# Fitting a minibinder to an MscS domain protein

A protein surface that mixes lysine and arginine with nonpolar side chains and open backbone poses an awkward chemical problem. Its charged tips are comfortable in water, its greasy parts are better off covered, and any backbone group that gets buried needs a hydrogen bond partner. Here that surface belongs to a mechanosensitive ion channel MscS C-terminal domain-containing protein from Sphingobacterium, and its partner is a 63-residue minibinder.

The target sequence, which may be one domain of the protein: MGGHQKKLTKYLPLGAKKRLCIRLEVKYGVDLERVTQLLKKIMDEDEQILSSGGTAVQFAQVTSQAVVVELYFWVRISKDGGSVKSGLLTKIYNAFADEGIDMALPIQQVMLNQTNSETKVKPNH

The starting binder: GLYIEDDDSKQGLFKAYVKMKKENIYDIIVEHKGTEYVNEIKEEQLPDAEEIIKELIEVIKNQ

The predicted pose of the binder on its target:
């Protein structure tokens, strides 16, 4: 009576996967290729991240304080996305600390010397 | 291919479609709120694809 499995589970597509994203910030001066390789290794070694669908590390933006890095990966739809992200962030935090890679602090209003010669020299397009 | 939209008043728009991945293998793809969900099916499951899509959408709604 194999047909019951199809109708009895709330999560019939339990083999389904979903794509998750984590955003990180790293300070200027960090070797971005090194960051990419380390992040890919961490994702590849995580038991909850699926090999199917692949992984990606993208440098999405360069801000005044940091380089924004986005990680994309796939998990089973049945996994709690928050729990997976939290576990992965912990591994990343520890690995970056071990490698001496500085994660940027949360964005703060930075009181730089606002005589910014760059701004006055190039005031608009 | 099969294309379905489901516009839930509380959960917003679901878009679903079926795409060939390789010989005898297809992906059911659902897009909702910027998240992509994929369920791989075999060719023999294609007749059930609409029902599988509906079930997948219900799983996503209960996330």

All structures and outcomes here are computed, and none has been checked by experiment.

In the starting model, the binder's fourth strand pairs with a target strand through backbone hydrogen bonds, from binder Glu36 to target Arg19 and from binder Val38 to target Lys17. The binder's helix lies against target Pro13 and Ile77. Each trial makes one replacement in the best design so far.

## The helix and the tail

Trial 1 makes E55D in the binder's helix, where Glu55 only grazes target Pro13. Against the target, the variant is predicted to perform on par with the starting design, which stays in place. Asp55 brushes target Leu12 instead. Neither acid makes much contact, which may be why shortening the side chain matters so little.

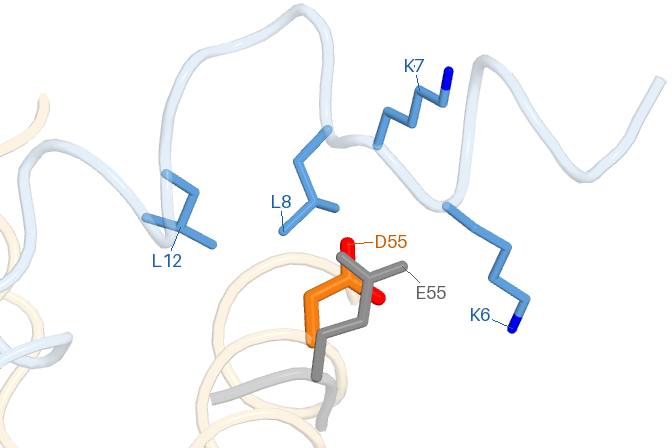
E55D, with the old side chain in gray, the new one in orange, and target Lys6, Lys7, Leu8 and Leu12 in blue. Here and below, any dashes link polar atoms that lie close in one sampled model; the text goes by what most predictions agree on, which may be fewer bonds.

Trial 2 makes Q63L at the binder's tail, where Gln63 hydrogen bonds to target Lys18. In silico, this should lower affinity, so glutamine stays. Leu63 rests on target Ile77 but cannot make the hydrogen bond. Binder Leu56 also loses target Pro13, and binder Val59 loses target Ile77. The new nonpolar contact apparently does not repay these losses.

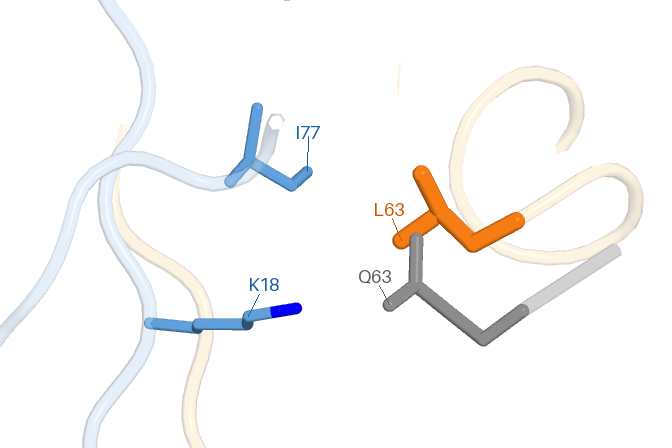
Q63L beside target Lys18 and Ile77.

Trial 3 makes E55S, again replacing the glutamate that skims target Pro13. Once the replacement is made, the modelled interaction is strengthened, and Ser55 is carried forward. The serine forms a hydrogen bond to the backbone of target Tyr11. In this setting, a small hydroxyl group seems to offer a defined contact that neither acid makes.

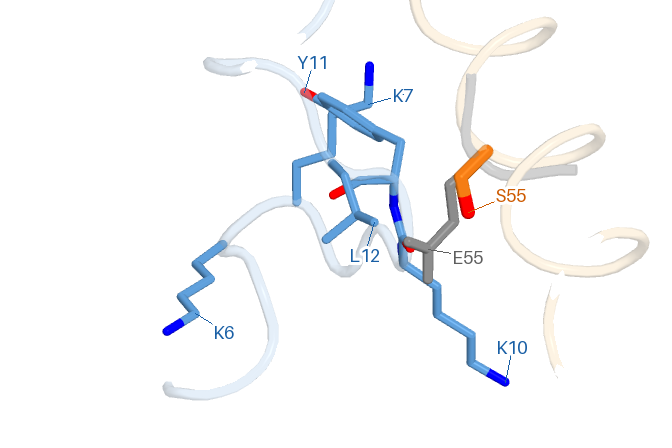
E55S with target Lys6, Lys7, Lys10, Tyr11 and Leu12.

Trial 4 makes E51Y one helical turn away, where binder Glu51 lightly touches target Lys10. In predicted standing, the variant matches the best design so far and is not kept. Tyr51 only skims target His4 and Leu8, so its ring probably covers too little surface to help.

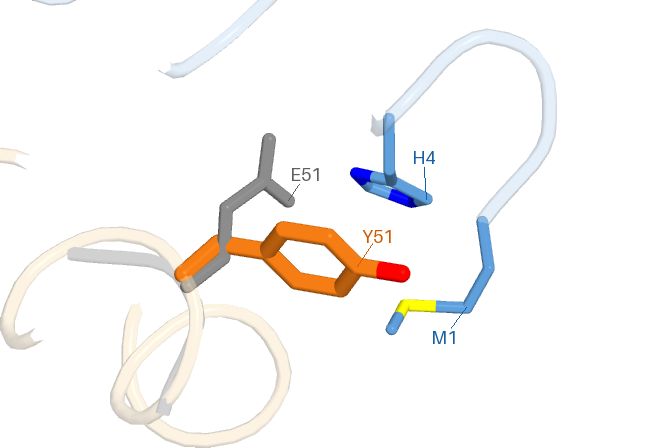
E51Y near target Met1 and His4, with the old binder laid onto the new pose.

## The pairing strand and its neighbors

Trial 5 makes N39A in the binder's fourth strand. Asn39 lies against target Ala16 and hydrogen bonds to its backbone. Predicted affinity stays about the same, and asparagine remains. Ala39 has only glancing contact with target Pro13 and Ala16, while binder Glu51 settles against target Tyr11. The asparagine's hydrogen bond may be worth little over one to water, or the added helix contact may offset its loss.

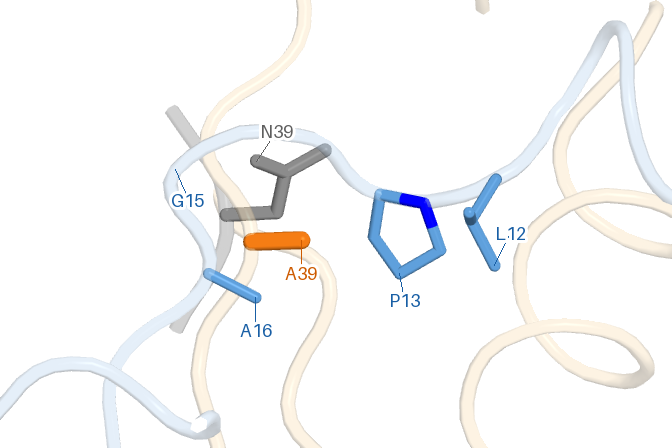
N39A among target Leu12, Pro13, Gly15 and Ala16.

Trial 6 makes Y37Q on the same strand, where Tyr37 sits against target Lys18 and Ile77. The variant is predicted to perform far worse than the best design so far and is dropped. It yields no reliable bound arrangement, so its contacts cannot be read. A plausible explanation is that a flexible amide cannot replace a broad ring that covers both an isoleucine and the hydrocarbon stem of a lysine.

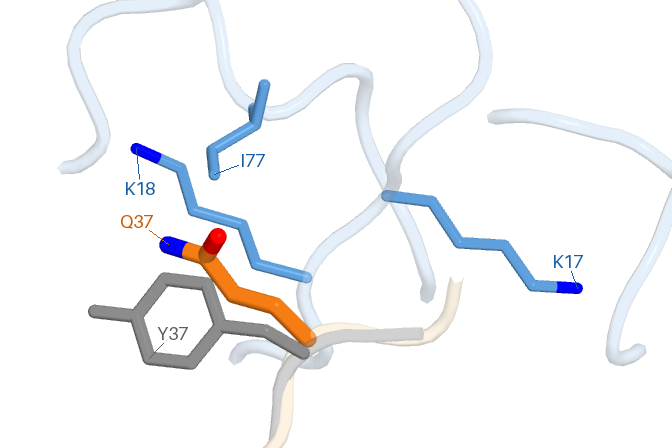
Y37Q laid onto the earlier design's pose, with target Lys17, Lys18 and Ile77.

Trial 7 makes E51D, shortening the helix glutamate that brushes target Lys10. In silico, this should leave affinity about where it is, and Glu51 stays. Asp51 lies against target Tyr11, and binder Asp48 gains both packing and a hydrogen bond with that tyrosine. The contacts do not explain why these additions bring no benefit.

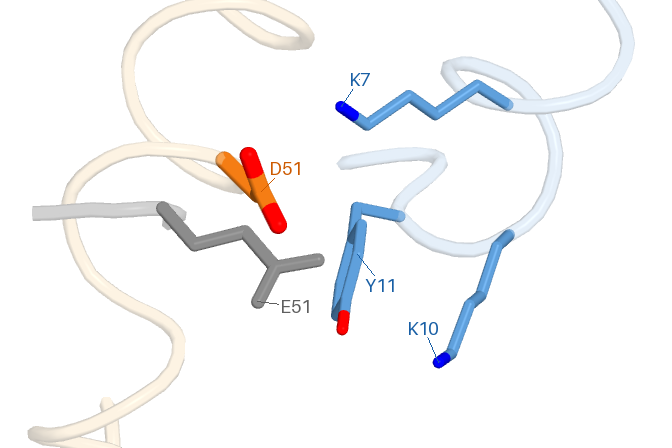
E51D near target Lys7, Lys10 and Tyr11.

Trial 8 makes Q63F. In the best design so far, the tail's Gln63 hydrogen bonds to target Lys18 and also to the backbone of target Ile77. With phenylalanine there, the computed interaction is severely undermined, and the variant is set aside. Phe63 leans on target Ile77 and Ser78, and binder Glu58 picks up target Leu8, but the tail's hydrogen bonds are gone. As with leucine, nonpolar bulk appears a poor substitute for the amide.

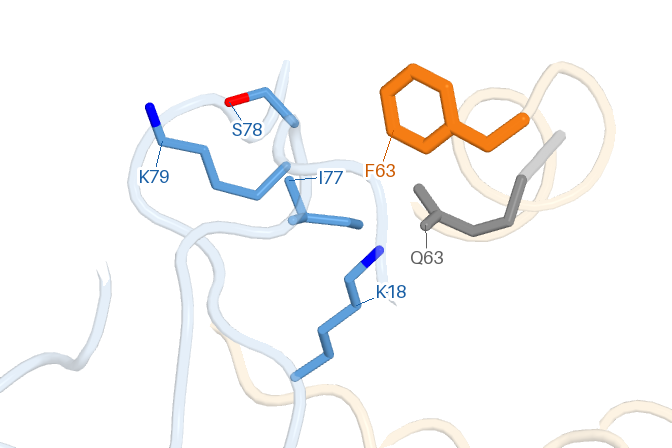
Q63F with target Lys18, Ile77, Ser78 and Lys79.

Trial 9 makes I52M in the helix, where Ile52 has no consistent contact with the target. The prediction puts it level with the best design so far, so isoleucine stays. Met52 reaches target Tyr11, as do binder Glu51 and Asp48, the latter with a hydrogen bond. Meanwhile, binder Asn39 loses its bond to the backbone of target Ala16. The gains and the loss may roughly cancel.

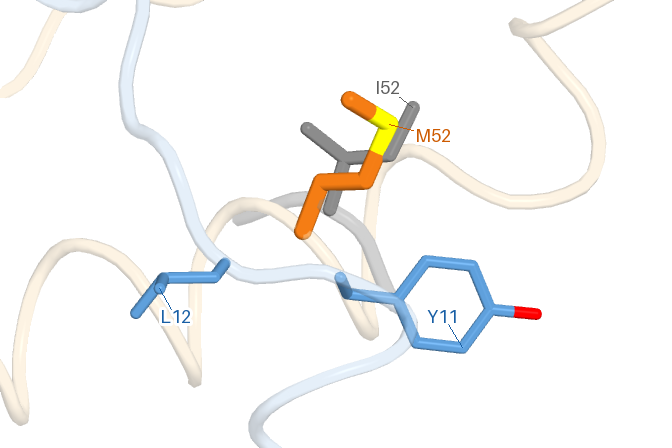
I52M beside target Tyr11 and Leu12.

Trial 10 makes Y37I, replacing the strand tyrosine that covers target Lys18 and Ile77. Predicted affinity falls sharply, and Tyr37 is retained. Once again, the binder cannot be placed on the target with confidence. Since both a polar and a nonpolar substitute fare badly, the position probably depends on tyrosine's size and flat shape, although neither trial separates the ring from its hydroxyl.

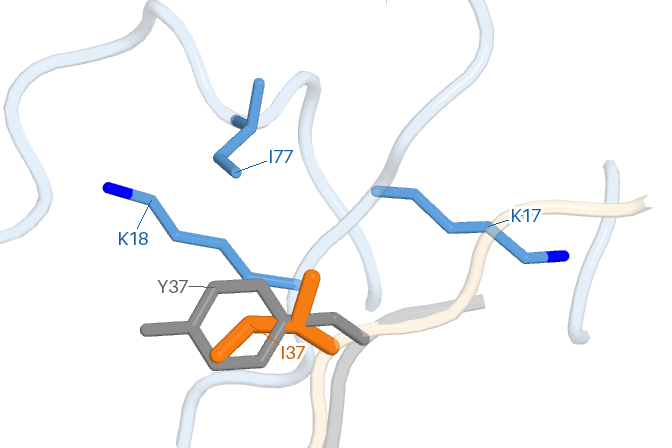
Y37I with target Lys17, Lys18 and Ile77.

Trial 11 makes N39L, replacing the strand asparagine that touches target Ala16 and bonds to its backbone. Against the target, the variant is predicted to perform better than the best design so far, and Leu39 is carried forward alongside Ser55. The leucine spreads across target Pro13, Gly15 and Ala16. None of these has a polar side chain, so covering them with hydrocarbon is likely worth more than the lost hydrogen bond. Alanine is presumably too short to collect that reward.

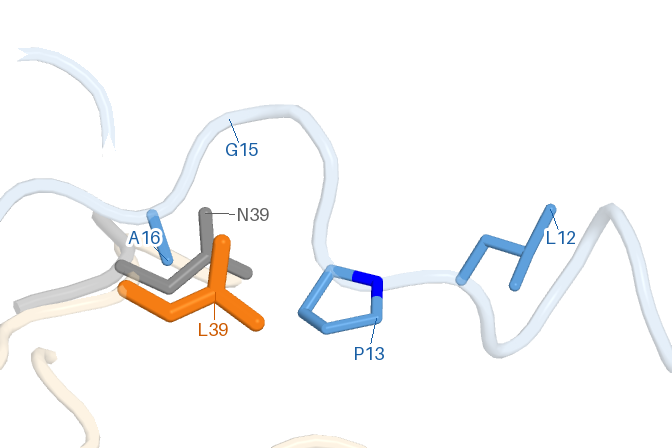
N39L among target Leu12, Pro13, Gly15 and Ala16.

## Polar positions on the helix and strand

Trial 12 makes S55E, restoring the starting residue in the helix. At this point, Ser55 rests on target Tyr11 and hydrogen bonds to its backbone. Once the replacement is made, the predicted interaction is strengthened, and Glu55 is carried forward. It lies against target Pro13, and the nearby contacts rearrange. Binder Glu51 and Ile52 meet target Thr9, Ile52 leaves target Tyr11, and binder Leu39 trades target Pro13 for Leu12.

Serine is thus favored at binder position 55 when Asn39 is present, and glutamate when Leu39 is. The likely lesson is that these positions are coupled, with leucine allowing a fit in which the longer glutamate becomes useful.

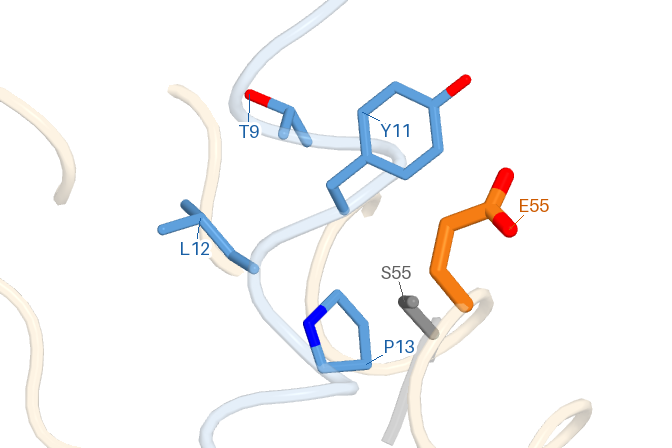
S55E with target Thr9, Tyr11, Leu12 and Pro13.

Trial 13 makes E44S early in the helix, where Glu44 has no lasting contact with the target. With serine in place, the modelled interaction is preserved, and the design stays as it is. Ser44 finds no steady partner either, suggesting that this position lies outside the interface.

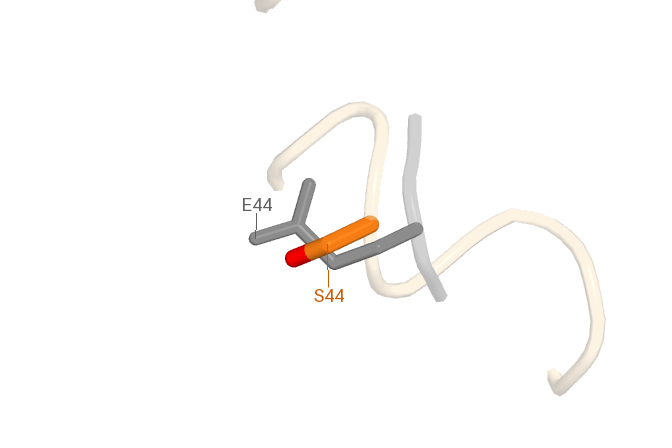
E44S, with no target residue close enough to be drawn.

Trial 14 makes E58K, reversing the charge of another helix glutamate that has no regular target partner. Its computed standing matches that of the best design so far, and Glu58 stays. Lys58 also makes no persistent contact, so the charge here probably has little bearing on the interface.

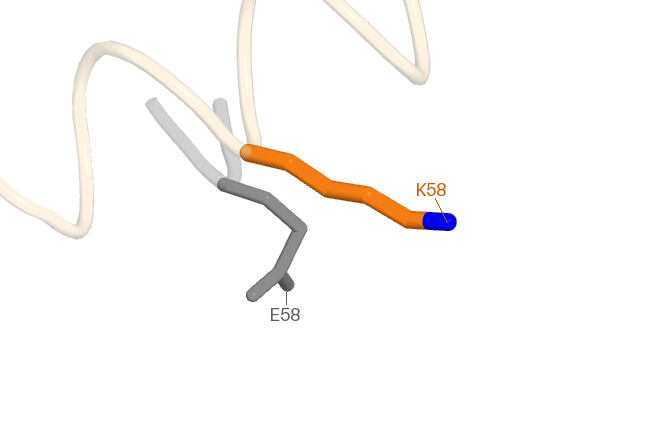
E58K, with no target residue near enough to appear.

Trial 15 makes E36W in the pairing strand. Binder Glu36 rests on target Trp74 and shares a backbone hydrogen bond with target Arg19. Predicted affinity is essentially unchanged, so glutamate remains. Trp36 keeps the backbone bond and lies along Arg19 instead of Trp74. That bond needs no particular side chain, and one packing partner seems about as good as the other.

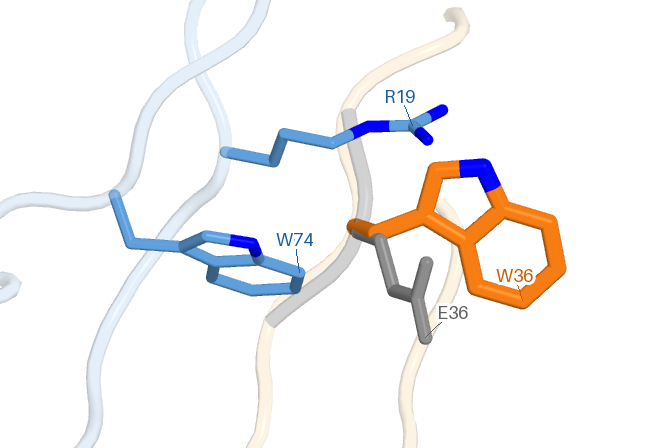
E36W near target Arg19 and Trp74, with the old binder laid onto the new pose.

## Around the target's helix and the Ile77 loop

Trial 16 makes L39A in the strand, where Leu39 now covers target Leu12, Gly15 and Ala16. The variant is predicted to perform far worse than the best design so far, and leucine stays. Ala39 just grazes Ala16, and the binder shifts on the target. Binder Glu51 and Ile52 lose target Thr9, and binder Glu55 loses target Pro13. Leucine's bulk therefore seems to help seat the helix as well. Alanine may cost nothing in trial 5 because the asparagine it replaces provides no such support.

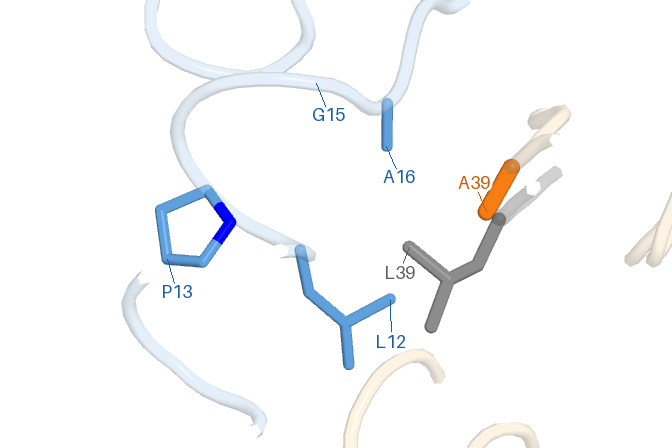
L39A among target Leu12, Pro13, Gly15 and Ala16.

Trial 17 makes V59A in the binder's helix, where Val59 bridges target Pro13 and Ile77. In silico, this should lower affinity, so valine is retained. Ala59 keeps Pro13 but no longer reaches Ile77. Binder Glu51 and Ile52 again lose target Thr9, and binder Glu55 loses Pro13. Valine's branches probably fill the space between these parts of the target and steady the helix.

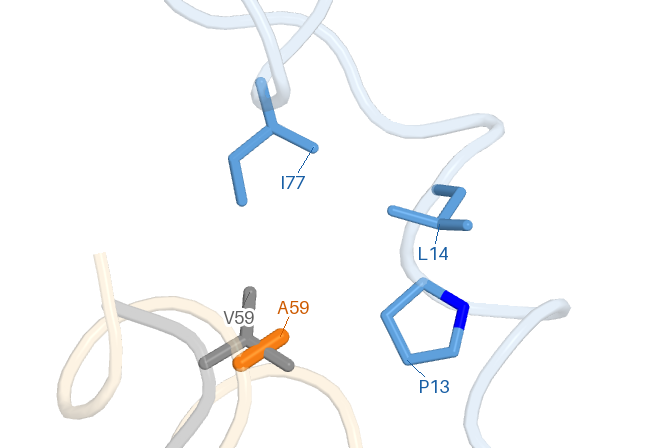
V59A with target Pro13, Leu14 and Ile77.

Trial 18 makes E51Y in a new setting, with the helix's Glu51 now resting on target Thr9. After the replacement, the predicted interaction holds at about the same level, and glutamate stays. Tyr51 keeps Thr9 and adds target Lys6. Together with the earlier tyrosine and aspartate results, this suggests a rim position where extra contact earns little.

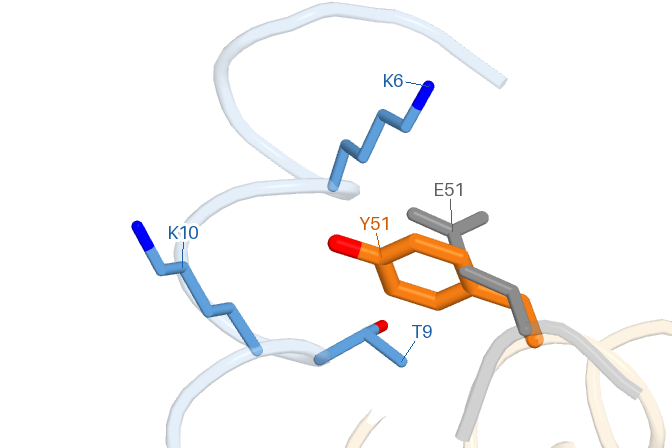
E51Y beside target Lys6, Thr9 and Lys10.

Trial 19 makes Q63H at the tail, where Gln63 hydrogen bonds to target Lys18 and the backbone of target Ile77. In the predicted ranking, the variant underperforms the best design so far and is not kept. His63 only brushes target Ile77 and Ser78. Histidine can form hydrogen bonds, but its rigid ring apparently cannot put them where glutamine does.

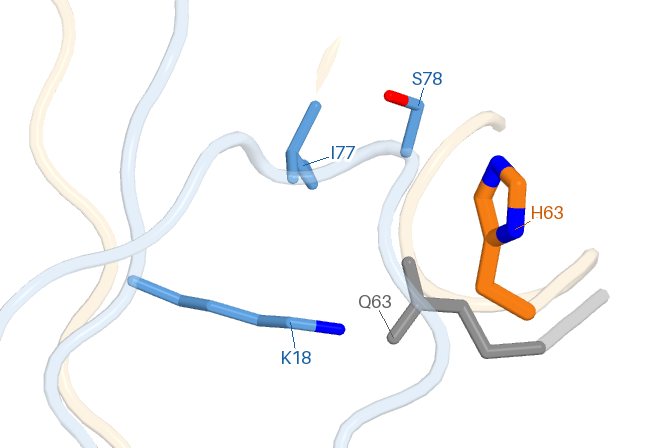
Q63H with target Lys18, Ile77 and Ser78.

## The whole interface

The best design overall comes from trial 12: GLYIEDDDSKQGLFKAYVKMKKENIYDIIVEHKGTEYVLEIKEEQLPDAEEIIKELIEVIKNQ

It is predicted to be far better than the start, and its interface is modelled with confidence. Because position 55 returns to glutamate, N39L is the only net change and accounts for the difference.

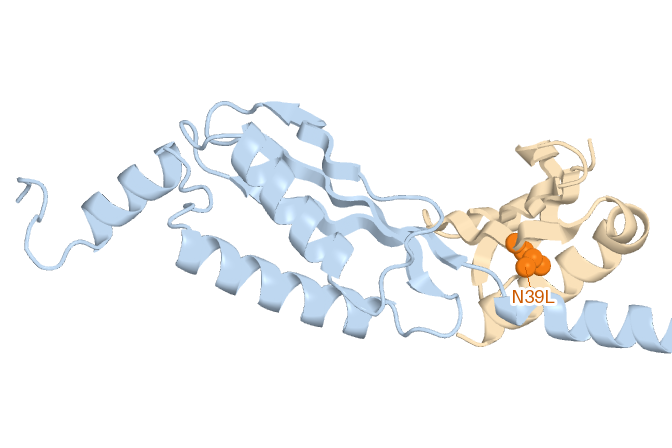
The final complex, with the target in pale blue, the binder in pale orange and the side chain changed by N39L as orange spheres.

The predictions favor a binder that pairs its backbone at positions 36 and 38 with target Arg19 and Lys17, then supports that pairing with well-fitted side chains. They favor tyrosine at 37 against target Lys18 and Ile77, and a leucine-sized nonpolar group at 39 over target Leu12, Gly15 and Ala16. They also favor valine at 59, spanning target Pro13 and Ile77, and glutamine at 63, whose amide reaches target Lys18 and the Ile77 backbone.

Binder position 55 depends on its surroundings, with glutamate preferred over serine once Leu39 is present. Positions 36, 44, 51, 52 and 58 tolerate the replacements tried without gaining from them. The changes to avoid, on these predictions, are removing the ring at 37, shrinking Leu39 or Val59 to alanine, and trading the amide at 63 for a greasy side chain or a rigid ring.